The target is an ESAT-6-like protein from Streptomyces.

Target sequence: MTDRVEECRKDLNNLKRFADEIDKTLDAVDATSGTDAWQGPAGDRFRKEWNGRRKAIHDALDAARGQYNKILQRVQDEESKKKSGAAK

Starting minibinder: SKREKIDLLRRQQDNMSKITKIVLRMIRRTPGDDDDDDDDLRTIIEAMSVASNPVDELMAAAQ

Backbone model:
Amino acid sequence: MTDRVEECRKDLNNLKRFADEIDKTLDAVDATSGTDAWQGPAGDRFRKEWNGRRKAIHDALDAARGQYNKILQRVQDEESKKKSGAAK
Amino acid sequence: SKREKIDLLRRQQDNMSKITKIVLRMIRRTPGDDDDDDDDLRTIIEAMSVASNPVDELMAAAQ
């Protein structure tokens, strides 16, 4: 059962790493996609689509972190109950 | 610059795919009896799928 807790921790750590990489990528694309860097109708269309996609990515990452933490806490609580409460 | 954007978007797509796999594992670990948690996780998967749209589609909109 400790394998399940450790597996969840590994997944959370990996999620944090990948989220950091994505945040850096979002900033880099922003830097190369501004009006000064990319002018014209093609740039305008890209910025419109990118702005929506950027927000969706950021919101999904925040939600995933919150949801994963809830599941990790539940798994930890169940394991703690087994070790302490099962001794009844 | 355009090539640089394509490379960045592909790396972002790869990382989103990796996070999607982690979220799918969370759904499998969570019992299906709690529909609210499953709905939240499914919403996250849908958002990641939208954000992982093919680089070609995004760059085509820019052309």

All structures and effects of sequence changes described here are computed predictions, not measurements.

## Variant 1: I22W and L58Y

With I22W and L58Y, the binder ranks far lower than the starting design. Its Ile22, in helix 1, originally lies against target Leu15, Phe18 and their neighbors, while Leu58, in helix 2, meets target Phe46, Trp50 and Arg53. The bulkier aromatic rings may not fit, but the variant has no reliable pose in which to check this.

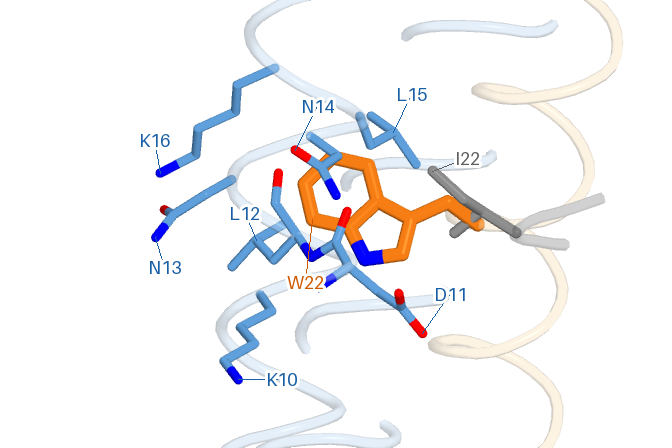
I22W is overlaid on the earlier pose, with the old side chain gray, the new one orange and target residues, including Asp11, Asn14 and Leu15, blue. Each close-up shows one of several predicted models, with close polar atoms joined by dashes; the text counts only contacts that most of the models share.

## Variant 2: T30D and I44E

Together, T30D and I44E are predicted to impair binding. The binder's loop residue Thr30 only grazes target Ile71 and Arg74, whereas Ile44 in helix 2 rests on target Ala63 and Ala64. Alanines offer a charged glutamate little compensation for leaving water, a plausible cost, although the variant cannot be placed with confidence.

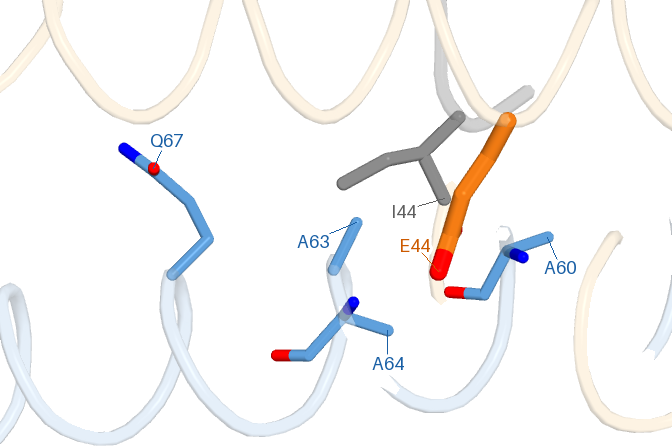
I44E is overlaid on the earlier pose beside target Ala60, Ala63, Ala64 and Gln67.

## Variant 3: Q12L and D40R

The variant carrying Q12L and D40R ranks higher and becomes the best design so far. In binder helix 1, Gln12 touches target Thr25 and Ile57; leucine instead reaches target Ile22, Leu26, Trp50 and Ile57, a hydrophobic patch that should suit it better than a polar amide. In helix 2, Arg40 lies against target Gln67, which aspartate hardly reaches, but sits near the like charge of target Lys70. The leucine offers the clearer explanation, though neither replacement is tested alone.

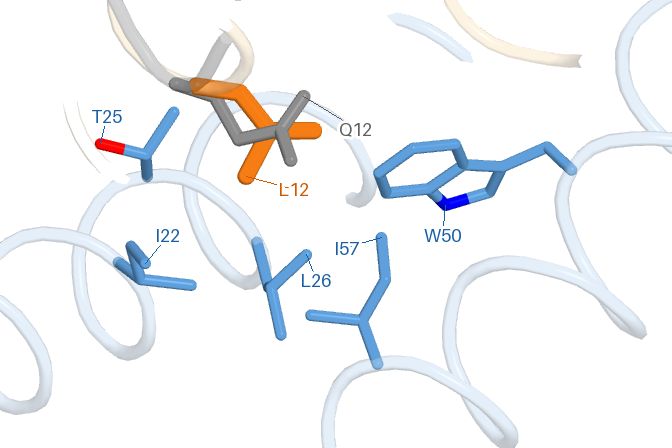
Q12L is shown among target Ile22, Thr25, Leu26, Trp50 and Ile57.

## Variant 4: I22A and A47V

Combining I22A with A47V is computed to be strongly unfavorable. Alanine removes most of the binder side chain that covers target Asp11, Asn14, Leu15 and Phe18. Valine adds a branched group, less suited to helices, where binder Ala47 just brushes target Ala60. No dependable pose emerges, so lost packing and crowding both remain possible causes.

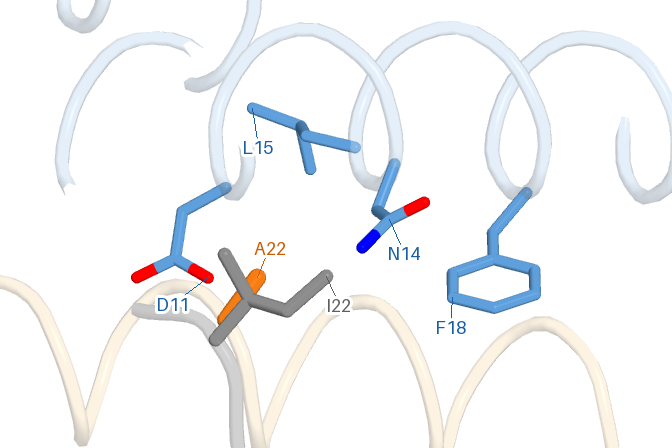
I22A is overlaid on the earlier pose near target Asp11, Asn14, Leu15 and Phe18.

## Variant 5: D36E and P54A

D36E and P54A, both in helix 2, are predicted to improve binding greatly and are carried forward. Binder position 36 makes no lasting target contact with either acid. Pro54 touches target Arg53, and alanine keeps that contact while adding target Ile57. Because proline lacks the backbone NH needed for helical hydrogen bonding, its removal may let the helix settle more evenly, though a contribution from Glu36 cannot be excluded.

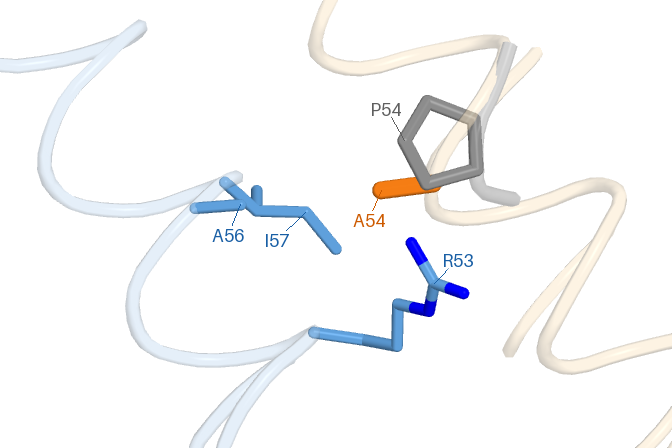
P54A is shown beside target Arg53, Ala56 and Ile57, with the old binder overlaid on the new pose.

## Variant 6: R25K and I44V

Introducing R25K and I44V gives a variant that ranks far lower than the best design so far. Lysine in helix 1 preserves the arginine's salt bridge to target Asp11. Binder Ile44 spans target Ala64, Gln67 and Tyr68, while the shorter valine reaches only Ala63 and Ala64. That lost reach may matter, although an intact salt bridge does not prove the lysine harmless.

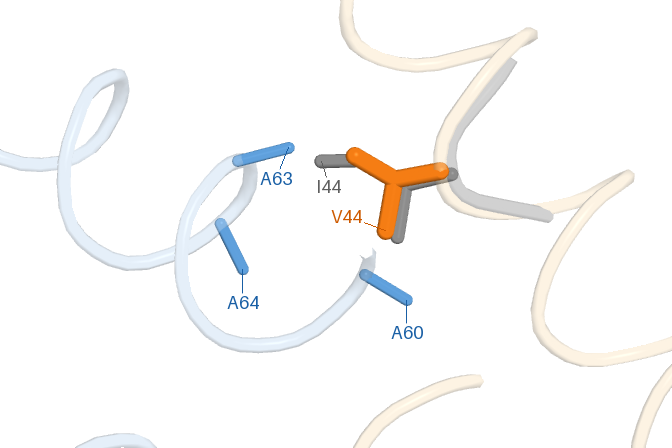
I44V is shown near target Ala60, Ala63 and Ala64, with the old binder overlaid on the new pose.

## Variant 7: K5V and R40D

K5V with R40D leaves predicted binding about the same, and neither is kept. In helix 1, valine gives up the lysine's hydrogen bonds to target Thr32 but still touches Thr32, Ser33, Trp38 and Phe46, while binder Ser1 and Glu4 form new hydrogen bonds to that threonine. Binder Asp40 trades a hydrogen bond to target Gln67 for salt bridges to Lys70 and Arg74. These gains and losses may cancel.

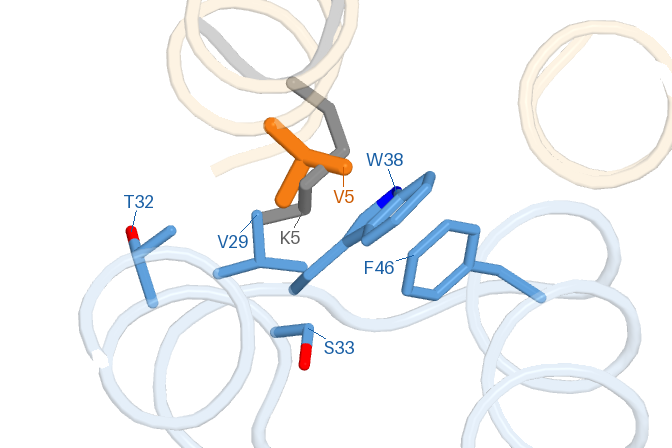
K5V is shown with target Val29, Thr32, Ser33, Trp38 and Phe46.

## Variant 8: R25A and L58F

The replacements R25A and L58F are predicted to impair binding severely. Alanine loses the salt bridge to target Asp11. Binder Leu58 nestles among target Phe46, Glu49, Trp50 and Arg53, but phenylalanine meets Trp38 and Phe46 in a shifted pose. The shift could reflect an ill-fitting ring, the missing charge pair, or both.

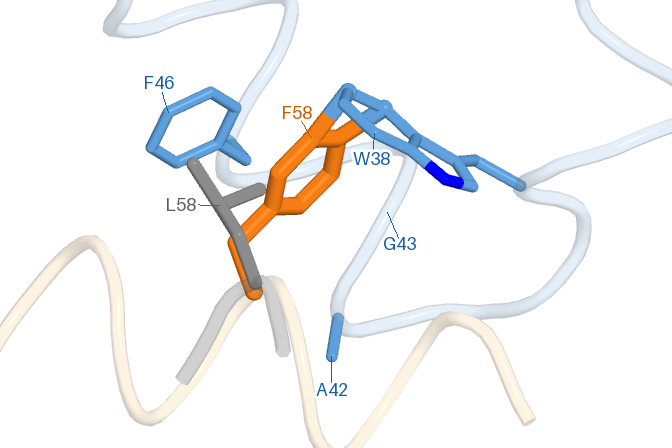
L58F is shown near target Trp38, Ala42 and Phe46, with the old binder overlaid on the new pose.

## Variant 9: L41T and L58F

Paired with L41T, L58F again ranks far lower. In helix 2, threonine exchanges the leucine's hydrophobic contact with target Ile71 for a hydrogen bond to target Gln67. Binder Phe58 this time stays against target Phe46, Trp50 and Arg53, missing only Glu49. Every aromatic tried at position 58 accompanies a large drop, suggesting that the site prefers leucine's shape, though each comes with a second replacement.

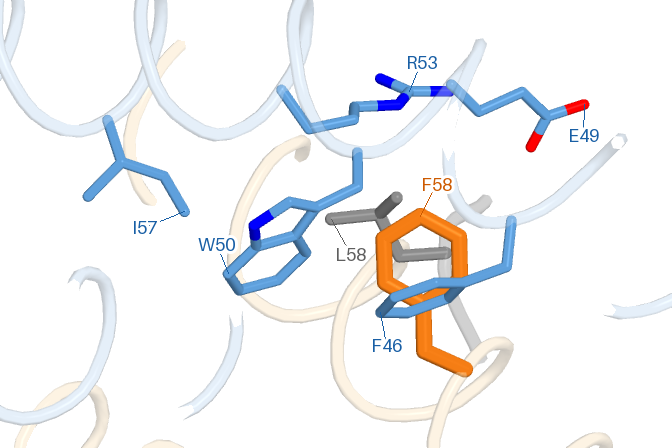
L58F is shown among target Phe46, Glu49, Trp50 and Arg53.

## Variant 10: K18Y and A62L

The combination of K18Y and A62L is computed to be highly unfavorable. Tyrosine in helix 1 lies against target Phe18, as lysine does. Near the binder's C terminus, Ala62 touches target Phe46, whereas leucine meets Trp38, and binder Val55 loses target Ile57. The larger residue may unseat this end of helix 2, but these modest changes do not fully explain so large a drop.

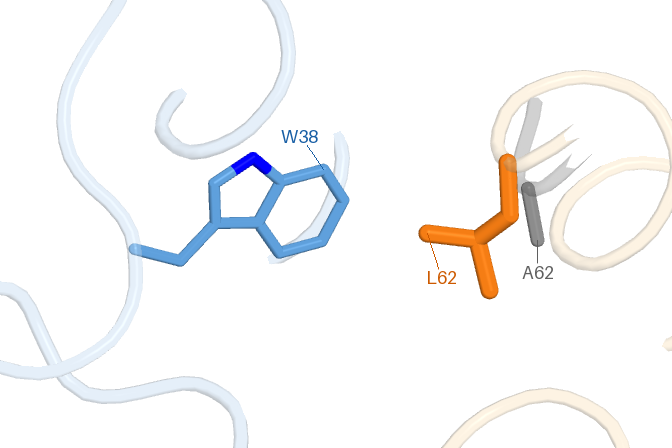
A62L is shown beside target Trp38, with the old binder overlaid on the new pose.

## Variant 11: L8K and T43N

With L8K and T43N, the ranking is essentially unchanged, so the best design so far stands. Lysine in helix 1 retains the leucine's contacts with target Ala28 and Val29, presumably through its hydrocarbon stem, but loses Thr25. Asparagine in helix 2 touches target Gln67 just as threonine does. Both positions seem to allow some variation.

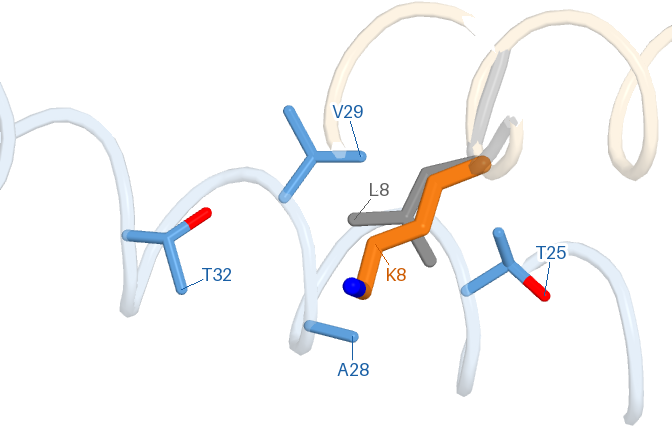
L8K is shown with target Thr25, Ala28, Val29 and Thr32.

## Variant 12: I22E and L41V

I22E and L41V are predicted to impair binding. Binder Glu22 still touches target Phe18, but loses the isoleucine's contact with Leu15 and brings a negative charge close to target Asp11. Binder Val41 scarcely reaches target Ile71, on which leucine rests. Repulsion and thinner hydrophobic packing may both contribute.

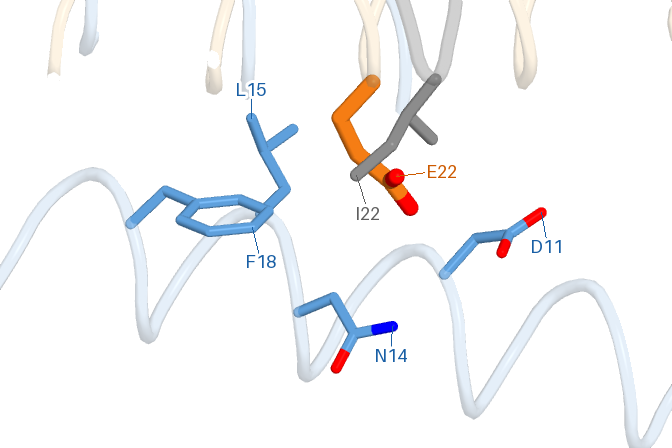
I22E is shown near target Asp11, Asn14, Leu15 and Phe18.

## Variant 13: L12S and A51E

The variant with L12S and A51E ranks lower. Binder Leu12 covers target Ile22, Thr25 and Leu26, of which the small, polar serine keeps only Ile22. In helix 2, Glu51 retains the alanine's contact with target Ile57 and adds Ala56 and a salt bridge to Arg53. The new charge pair may fail to repay the lost packing, or glutamate may itself be costly beside a hydrophobic residue.

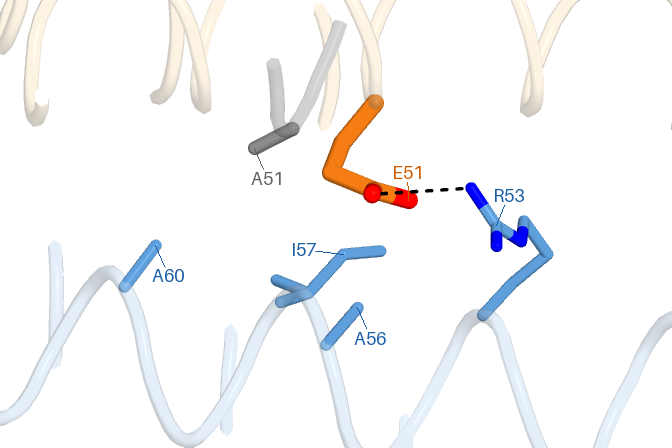
A51E is shown with target Arg53, Ala56, Ile57 and Ala60.

## Variant 14: D34S and D37V

D34S and D37V are computed to be favorable, and both join the best design so far. In the binder's loop, Asp34 only skims target Arg74, while serine hydrogen-bonds to target Arg4 and Glu78. Early in helix 2, Asp37 touches target Ile71 and forms a salt bridge with Arg74; valine instead lies against Arg74 and Val75. Binder Glu36 now pairs with that arginine, which may allow position 37 to profit from a nonpolar contact.

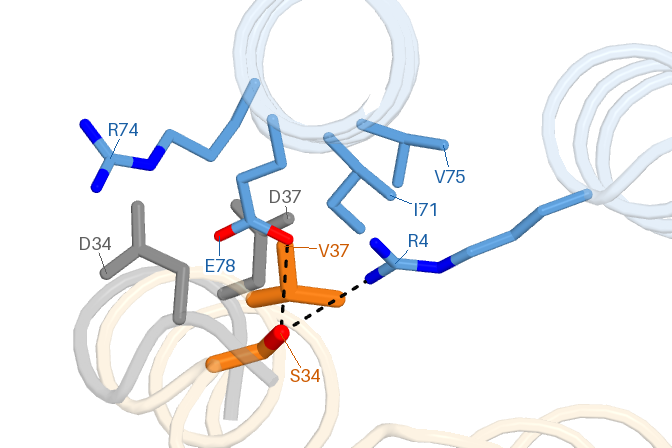
D37V and D34S are shown with target Arg4, Ile71, Arg74, Val75 and Glu78.

## Variant 15: D35G and A61L

Adding D35G and A61L is computed to be roughly neutral, and they are not retained. At the start of helix 2, position 35 has no persistent target contact before or after. At the far end, leucine touches the same target residues as alanine, Phe46 and Glu49, so its extra bulk finds no new partner.

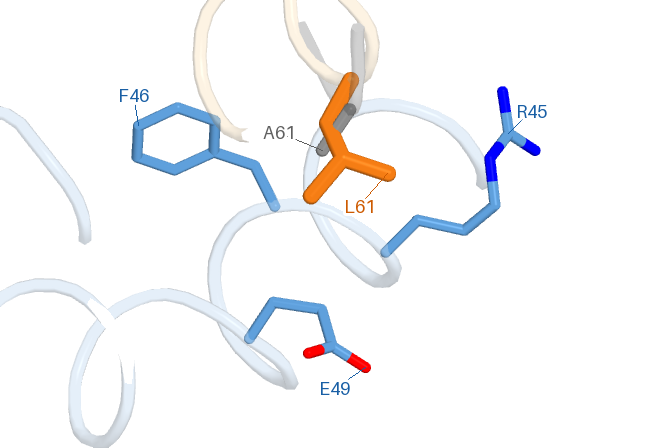
A61L is shown beside target Arg45, Phe46 and Glu49.

## Variant 16: I19K and E57V

A binder bearing I19K and E57V ranks far lower. Its Ile19, in helix 1, sits on target Leu15 and Phe18, a nonpolar surface where a lysine's charge would probably be costly. In helix 2, valine removes an acidic side chain lying against target Arg53. Either could be responsible, and the variant's pose is too uncertain to show new contacts.

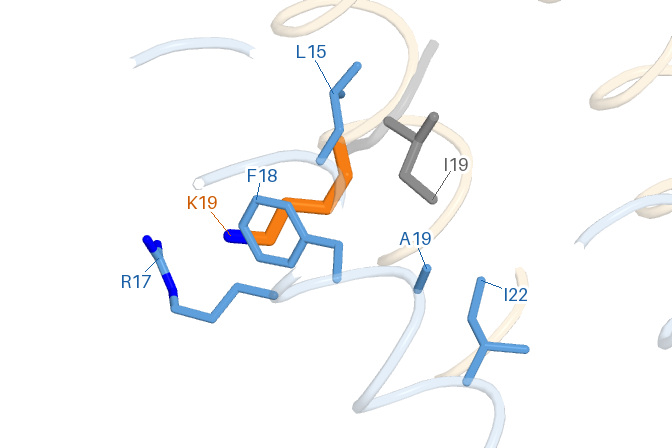
I19K is overlaid on the earlier pose near target Leu15, Phe18, Ala19 and Ile22.

## Variant 17: K18V and L58D

K18V and L58D are predicted to impair binding sharply. Valine keeps the lysine's contact with target Phe18. Binder Asp58 holds only target Phe46, losing the leucine's contacts with Glu49, Trp50 and Arg53, and the pose shifts. Taken with the aromatic replacements, this suggests that position 58 needs both hydrophobicity and a suitable shape, though Val18 may share the cost.

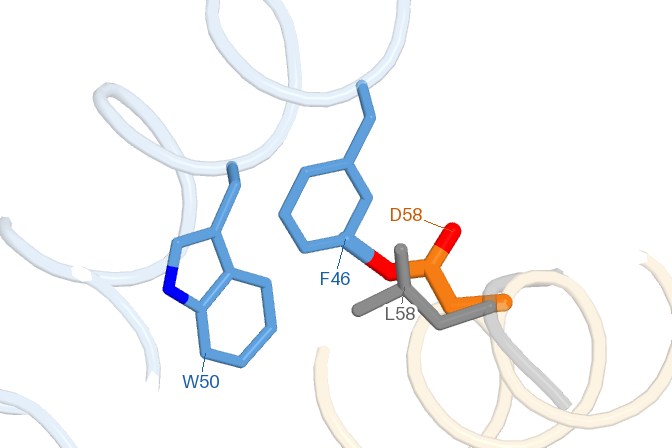
L58D is shown near target Phe46 and Trp50, with the old binder overlaid on the new pose.

## The final design

The best design overall is variant 14, which carries Q12L, D34S, D36E, D37V, D40R and P54A. It ranks far higher than the starting design, and its interface is predicted with confidence.

Final sequence: SKREKIDLLRRLQDNMSKITKIVLRMIRRTPGDSDEVDDRLRTIIEAMSVASNAVDELMAAAQ

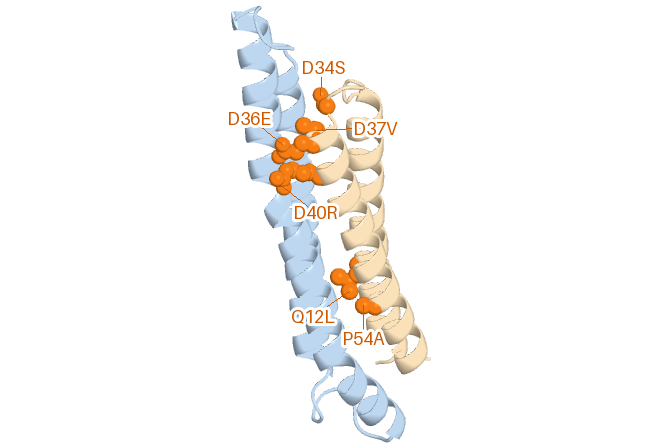
The final complex is shown with the target pale blue, the binder pale orange and the side chains that differ from the start as orange spheres.

## What this target wants from a binder

The predictions favor two helices that present closely fitted aliphatic side chains, although paired replacements make each position's preference an inference. On binder helix 1, they favor Leu12 against target Ile22 and Leu26, and isoleucines at 19 and 22 against target Leu15 and Phe18. On helix 2, they favor Leu41 against target Ile71, Ile44 against target Ala64 and Tyr68, and Leu58 against target Phe46 and Trp50. Alanine is preferred to proline at binder position 54, and is worth keeping at 47, 51 and 62.

Around the binder's loop, the favored arrangement has Ser34 hydrogen-bonding to target Arg4 and Glu78, Glu36 pairing with target Arg74, and Val37 touching target Val75. Binder positions 5, 8, 35, 40, 43 and 61 appear more tolerant. Its Lys18 and Arg25 are safest left alone, since they change only in variants that rank far lower.

The predictions argue against charges at binder positions 19, 22, 44 and 58, aromatic rings at 22 and 58, and smaller side chains at 12, 22, 41 and 44. They favor preserving this hydrophobic packing over trading it for an extra hydrogen bond or salt bridge.